Tuning a minibinder against Neisseria transferrin-binding protein B

The starting design is a 76-residue minibinder that lays its first two helices across the strands and nearby loops of its target, a Neisseria protein containing the transferrin-binding protein B C-lobe/N-lobe beta-barrel domain.

Target sequence: MVSKNFSHNTAKYTAPSGNMNTSVTVDGRTIDLSKANEAFRFKEEIAAAEGNISTRQTLLSGRKYSHVRFGGQGMGVVDANYRPTHYHDTFAIGNITPLNGADAMPTSGKATYIGDAVVGTAGVLLSSQSKFNVDFGAKTIKGYIDTAYEIPLSGKIVGASFSGDQDGVTMKGNFFGPKAAELGGVFSAEHRNSSYQGAFGAKKQ

Starting design: SADDALTRFYIYKSSYLDEEEKKELMKIFYKLIDYDSDDDEDDVEDDLDRLRDLVGDKGPIDFEEFAEEYKKERKQ

In silico complex, binder last:
Amino acid sequence: MVSKNFSHNTAKYTAPSGNMNTSVTVDGRTIDLSKANEAFRFKEEIAAAEGNISTRQTLLSGRKYSHVRFGGQGMGVVDANYRPTHYHDTFAIGNITPLNGADAMPTSGKATYIGDAVVGTAGVLLSSQSKFNVDFGAKTIKGYIDTAYEIPLSGKIVGASFSGDQDGVTMKGNFFGPKAAELGGVFSAEHRNSSYQGAFGAKKQ
Amino acid sequence: SADDALTRFYIYKSSYLDEEEKKELMKIFYKLIDYDSDDDEDDVEDDLDRLRDLVGDKGPIDFEEFAEEYKKERKQ
Repeated sequence: MVSKNFSHNTAKYTAPSGNMNTSVTVDGRTIDLSKANEAFRFKEEIAAAEGNISTRQTLLSGRKYSHVRFGGQGMGVVDANYRPTHYHDTFAIGNITPLNGADAMPTSGKATYIGDAVVGTAGVLLSSQSKFNVDFGAKTIKGYIDTAYEIPLSGKIVGASFSGDQDGVTMKGNFFGPKAAELGGVFSAEHRNSSYQGAFGAKKQ
Repeated sequence: SADDALTRFYIYKSSYLDEEEKKELMKIFYKLIDYDSDDDEDDVEDDLDRLRDLVGDKGPIDFEEFAEEYKKERKQ
């Protein structure tokens, strides 16, 4: 299970705690997961106080995914001097695929995964699409997040986990459910002058 | 950076938009966030025109002031 915090223009991977059906804690902040739609659940709160205006968004995957829950929250603040700040928390948690037994990770073959993503920048969150090609024999995972451009993701599989760091894009994730039925993770991407923070989840086709 | 201009713009406009307008705003934001100084100015102006049409005079920010700030920051 993986999570990430972005604040002060710096991203860091963190260890989440919680349960996909109740809550997740990312870097000391708790996100309620106890309510779910079939697809995404979006929530936005807007506050004004002491000359500050702030937004807080939460965008969470739903019951479409049986074994992983993923998403994020973002906050944007403009202070009384019109100075903006923002942060993002992202996560992917659930029932990690076992390494042994009837439901274990595949050790050979290839699979295509099709799914979704939550992408954050500048305190704002949007849902988008994801796609992955996995080679369980070669232990490789490659894919993309379809946003303003196709954010390329590339990495290596170790056990039921994967990670990558290529061309200004990093990711960490897991396979979830029996026989790697689903996958999910978090990523950071730098492209041109923009920084993206996100989470993804996908189903084996 | 242009991200600061976009963050400010969204925060000031968001309470004046309904759910469908926010969805469309987010599509335009994806494109505006990714532009840099080397992109075609006609493409940038087209997306700014789409944004102007969407938000119009909703909320307190003058659109043309925002657009000038965004274009200036994008070239840095």

All structures here are predicted, and all effects are computed at the interface rather than measured.

On binder helix 1, Ile11 and Tyr12 cover target Ile53 and Val78, while Tyr10 hydrogen bonds to target Glu44 and Gln57. Helix 2 runs past target Val124 and Leu126, and binder Asp34, Asp36 and Asp39 form salt bridges with target Arg192. Each mutant is compared with the parent sequence, meaning the best design so far.

Tyr12Leu, in helix 1, is predicted to be beneficial and joins the parent sequence. Leucine rests against the same target residues as tyrosine: Ile53, Val78 and Tyr82. The contacts alone do not explain the gain, but this largely nonpolar patch seems to need neither the ring nor its hydroxyl.

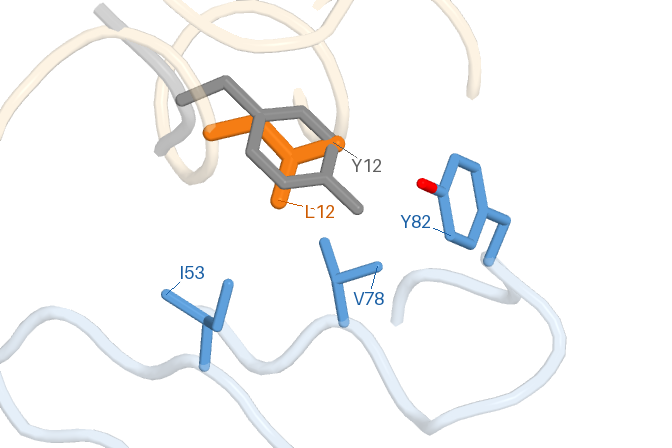
Tyr12Leu, with the old side chain in gray, the new one in orange, and target Ile53, Val78 and Tyr82 in blue. Each close-up shows one of several predicted models, with close polar atoms joined by dashes; the text goes by what most predictions agree on, which may be fewer bonds.

Ser14Lys + Ile33Val is predicted to be deleterious, so the parent sequence stands. In helix 1, serine only grazes target Glu44, Ile46 and Thr55, whereas lysine lies against them and forms a salt bridge with the glutamate. In helix 2, valine keeps isoleucine's contacts with target Thr121 and Ser194 and adds Tyr196. However, binder Ile11, Ser15 and Tyr30 all give up interactions, which may outweigh the new salt bridge.

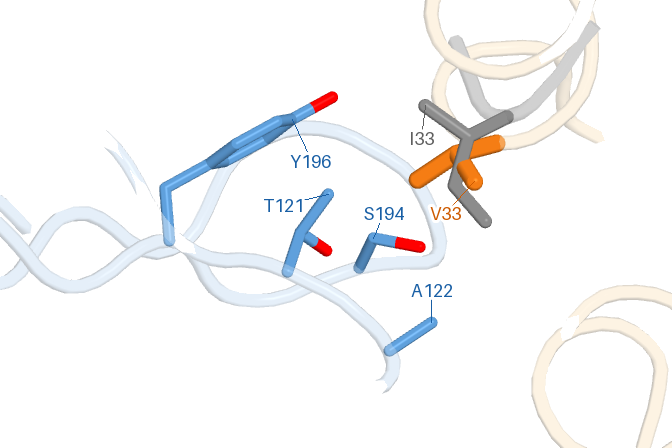
Ile33Val beside target Thr121, Ala122, Ser194 and Tyr196.

The prediction for Ile11Val is strongly beneficial, and it is carried forward. One carbon smaller, valine still meets target Ile53, Gly76 and Val78 but releases Thr55 and Val77. Elsewhere on helix 1, binder Asp3 and Thr7 now reach target His86, and binder Tyr10 reaches target Thr55. Trimming this side chain may let the whole helix settle better on the strands.

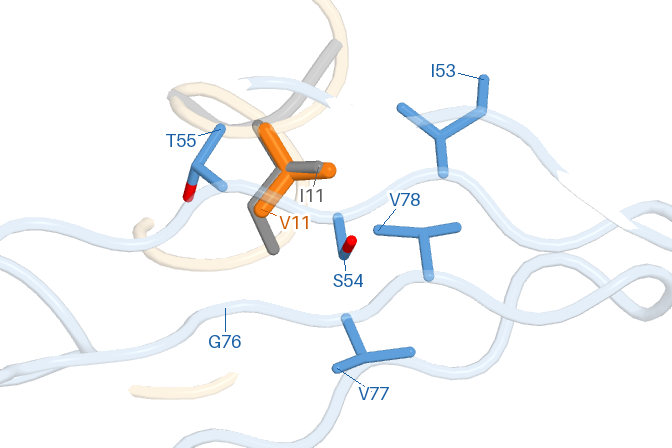
Ile11Val among target Ile53, Thr55, Gly76, Val77 and Val78.

Arg8Leu, also in helix 1, is predicted to be strongly deleterious and is dropped. Arginine stretches along target Val78, Tyr82 and Pro84 and hydrogen bonds to the Tyr82 backbone. Leucine cannot be placed reliably, so its contacts are unknown. The site probably suits arginine's combination of a long nonpolar stem and a hydrogen-bonding tip.

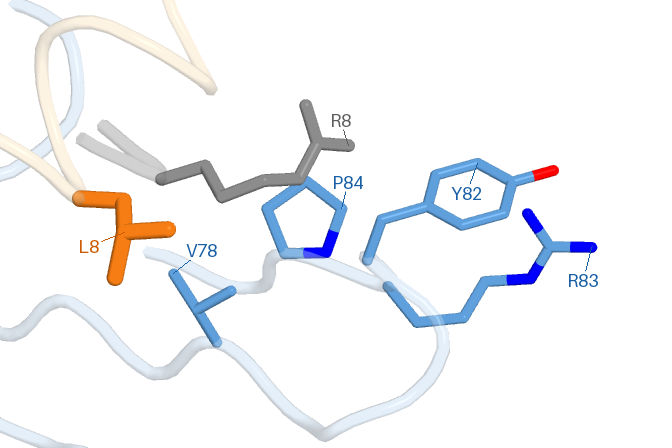
Arg8Leu with target Val78, Tyr82, Arg83 and Pro84.

For Leu6Val + Lys22Arg, the predicted effect is strongly deleterious, and neither substitution is kept. Binder position 6, in helix 1, only brushes target Ala122 either way, and position 22, in helix 2, retains its salt bridge with target Glu44. The differences lie elsewhere: binder Val11 gains some contact, but binder Asp3 leaves target His86 and binder Phe29 leaves target Ala122 and Val124. These conservative substitutions may shift the helices, though their effects cannot be separated.

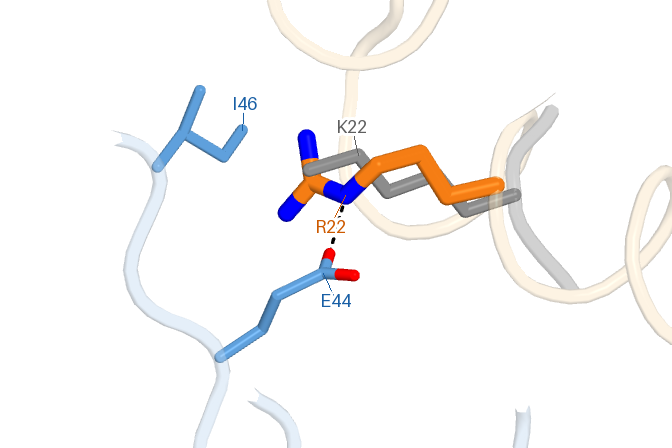
Lys22Arg near target Glu44 and Ile46.

Ile33Val alone is predicted to be neutral, and the parent sequence keeps isoleucine. Valine holds on to target Thr121 but loses Tyr196 and a backbone hydrogen bond to Ser194, at no evident cost. This points to Ser14Lys as the likelier problem in the earlier pair, although the parent sequence has since changed.

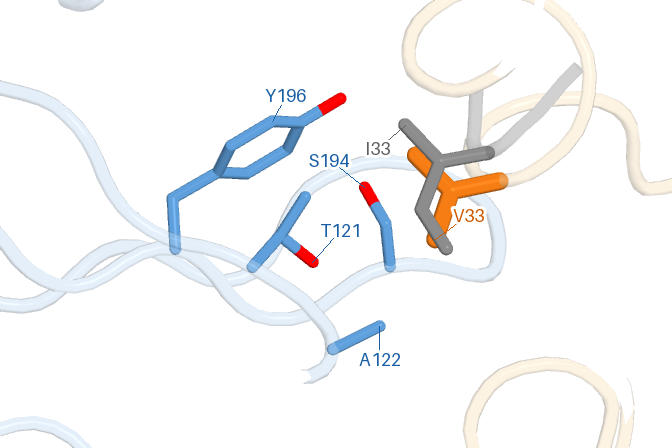
Ile33Val with target Thr121, Ala122, Ser194 and Tyr196.

Met26Arg + Tyr30Phe, both in helix 2, is predicted to be beneficial and becomes the parent sequence. Arginine keeps methionine's contact with target Val124 and trades Leu126 for Phe42. At binder position 30, removing the hydroxyl gives up hydrogen bonds to the target backbone at Val119, Val124 and Leu126. In exchange, the ring, already against target Thr121, Val124 and Leu126, also nestles against Val119, Gly120 and Leu125. Fuller nonpolar burial may repay the lost bonds, but either substitution could be responsible for the gain.

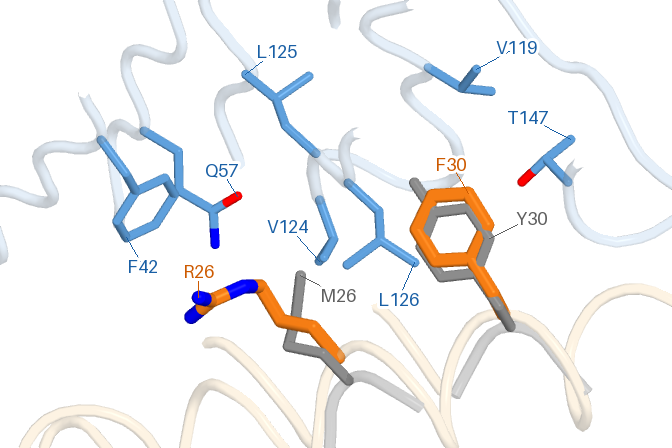
Met26Arg + Tyr30Phe with target Phe42, Val119, Val124, Leu125 and Leu126.

Phe30Leu comes out as deleterious in the prediction, so phenylalanine stays. Of the broad target surface beneath the ring, leucine reaches only Leu126. Being hydrophobic is apparently not enough here, and the size and flat shape of the ring seem to matter too.

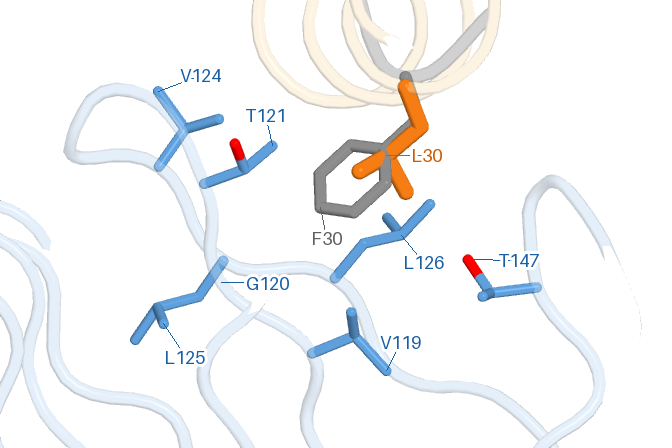
Phe30Leu among target Val119, Gly120, Thr121, Val124, Leu125 and Leu126.

Near the start of helix 1, Asp3Glu is predicted to be neutral and is not adopted. The longer acid exchanges contact with target His86 for a hydrogen bond to the backbone of target Ser195, while binder Ser1 loses target Asn193. It looks like an even trade at the edge of the interface.

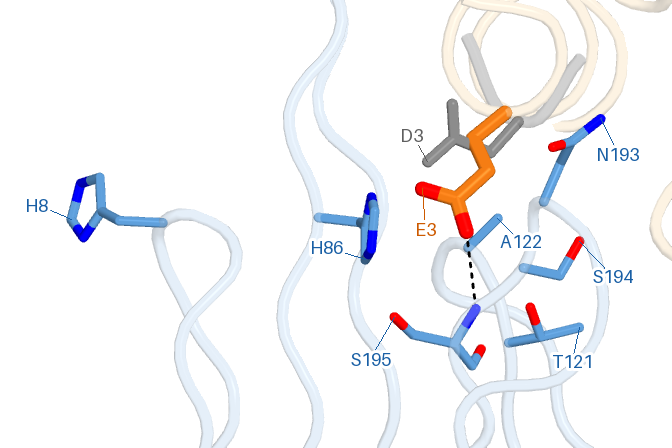
Asp3Glu near target His86, Asn193, Ser194 and Ser195.

The helix 1 mutant Leu12Ala + Ser15Gln is predicted to be deleterious and is set aside. Glutamine touches target Ile46 just as serine does, but alanine has no lasting hold on the target, leaving leucine's place on Ile53 and Val78 vacant. Binder Thr7 also loses its hydrogen bond to the backbone of target Ala122. The missing hydrophobic bulk is a plausible cause, though this pair does not isolate it.

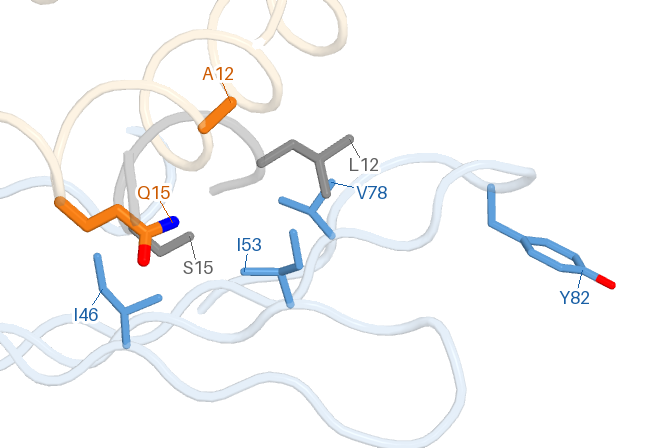
Leu12Ala + Ser15Gln with target Ile46, Ile53, Val78 and Tyr82.

Ile61Glu has a neutral predicted effect, leaving the parent sequence unchanged. The position lies in a binder loop where neither side chain engages the target consistently, which may be why a new charge matters so little.

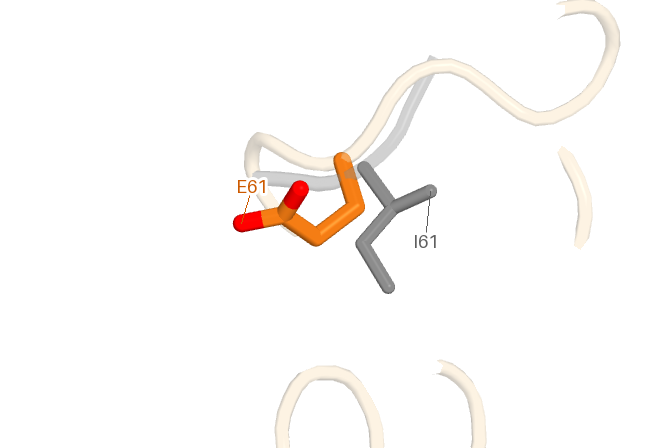
Ile61Glu, with no target residue close enough to be drawn.

Glu19Asp + Leu25Phe, in helix 2, is predicted to be beneficial, and both substitutions are kept. The original glutamate only skims target Phe42, and neither the aspartate nor either residue at binder position 25 makes persistent contact with the target. Elsewhere, binder Asp3 gains a hydrogen bond to target Ser194 and binder Ser14 meets target Ile46, while binder Ser1 leaves target Asn193. An indirect effect on how the helices sit is possible, but the contacts offer no clear explanation.

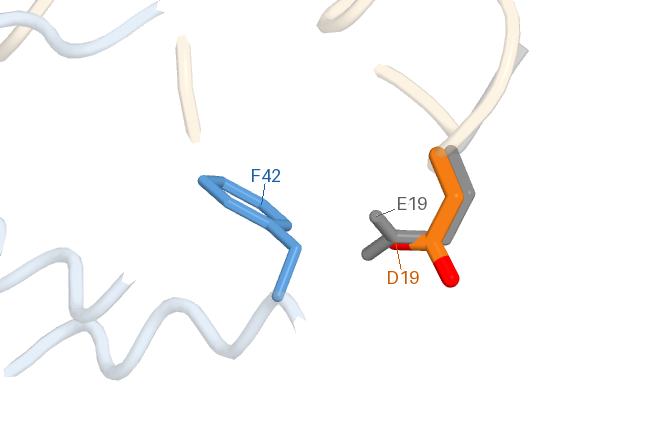
Glu19Asp near target Phe42.

With Tyr10Ile + Leu12Phe, the prediction is strongly deleterious, and the mutant is discarded. Phenylalanine covers the same target patch as leucine. Isoleucine, however, keeps only target Val124, losing tyrosine's hydrogen bonds to Glu44 and Gln57 and its contact with Thr55. Binder Ser14 picks up a hydrogen bond to target Glu44 but leaves Ile46. Losing tyrosine's reach into this polar region probably hurts, though restoring a ring at binder position 12 may contribute, since leucine outperformed tyrosine there.

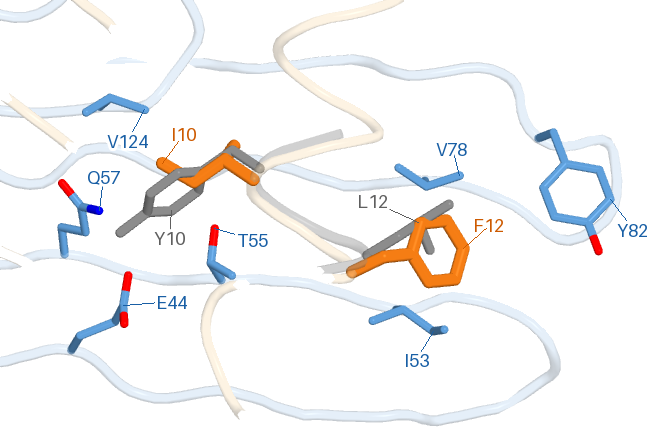
Tyr10Ile + Leu12Phe with target Glu44, Ile53, Gln57, Val78, Tyr82 and Val124.

Asp3Tyr + Phe30His is predicted to be strongly deleterious and goes no further. Tyrosine replaces aspartate's hydrogen bond to target Ser194 with bonds to the backbone of Ala122 and Ser195, and spreads over more of the target. Histidine bonds to the backbone of target Val124 but loses Gly120, Leu125 and Tyr196. A smaller, polar ring may suit this hydrophobic site poorly, although the bulky tyrosine could share the blame.

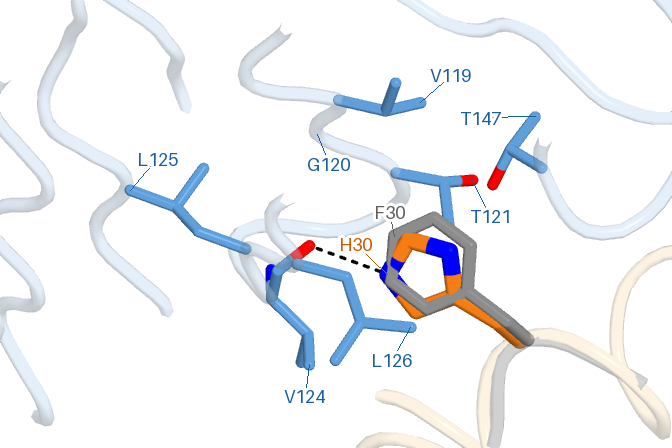
Phe30His among target Val119, Gly120, Thr121, Val124, Leu125 and Leu126.

A deleterious effect is predicted for Phe30Ala, and the parent sequence is retained. Where the ring fills the space between target Val119, Leu126 and Tyr196, alanine makes only glancing contact with Leu126 and Ala148. Binder Arg26 also slips off target Leu126. As with leucine, the likely cost is an underfilled site.

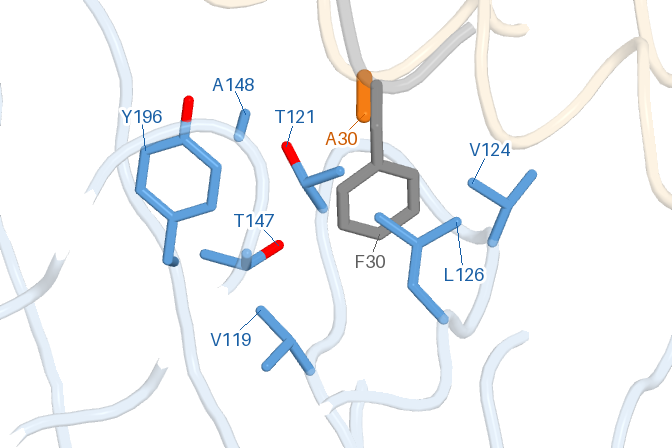
Phe30Ala with target Val119, Thr121, Val124, Leu126, Ala148 and Tyr196.

Ser14Asn + Phe29Arg is predicted to be strongly deleterious and is not kept. In helix 1, asparagine exchanges serine's contact with target Ile46 for Thr55 and a hydrogen bond to Glu44. In helix 2, arginine keeps target Val124 but replaces the ring's close fit against Thr121 and Ala122 with hydrogen bonds to their backbone. Meanwhile, binder Asp3 and Thr7 lose hydrogen bonds, and binder Tyr10 no longer lies against target Glu44. The new polar groups may compete with existing interactions, though neither substitution is tested alone.

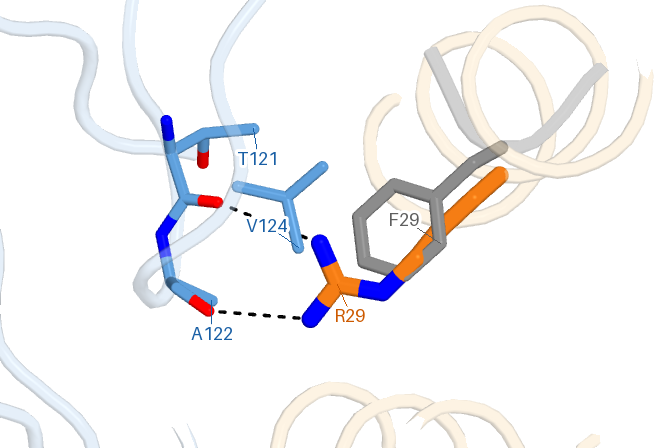
Phe29Arg beside target Thr121, Ala122 and Val124.

The best design overall carries Ile11Val + Tyr12Leu + Glu19Asp + Leu25Phe + Met26Arg + Tyr30Phe. Together these are predicted to be strongly beneficial relative to the start, and the interface is modelled with confidence.

Final design: SADDALTRFYVLKSSYLDDEEKKEFRKIFFKLIDYDSDDDEDDVEDDLDRLRDLVGDKGPIDFEEFAEEYKKERKQ

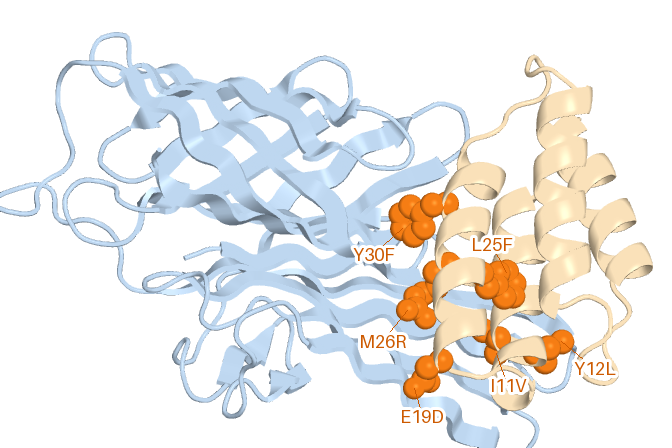
The final complex, with the target in pale blue, the binder in pale orange, and side chains that differ from the start as orange spheres.

Against this target, the predictions favor hydrophobic side chains sized to their sites. Over target Ile53 and Val78, that means a compact valine at binder position 11 and leucine at 12. Between target Val119 and Leu126, it means phenylalanine at binder position 30, where leucine and alanine fall short. Binder Arg26, Phe29 and Ile33 surround that ring, and valine is tolerated at 33.

Among polar contacts, the predictions favor keeping binder Arg8 against the backbone of target Tyr82, and probably binder Tyr10 against target Glu44 and Gln57. The best design also retains binder Lys22 opposite target Glu44 and the aspartates around target Arg192, though those aspartates were never varied. The predictions argue against shrinking the anchors at binder positions 8 and 30 and, less certainly because the evidence comes from paired substitutions, against enlarging Ser14 or making positions 29 and 30 polar. They favor preserving the fit of both helices over adding a hydrogen bond or salt bridge that disturbs it.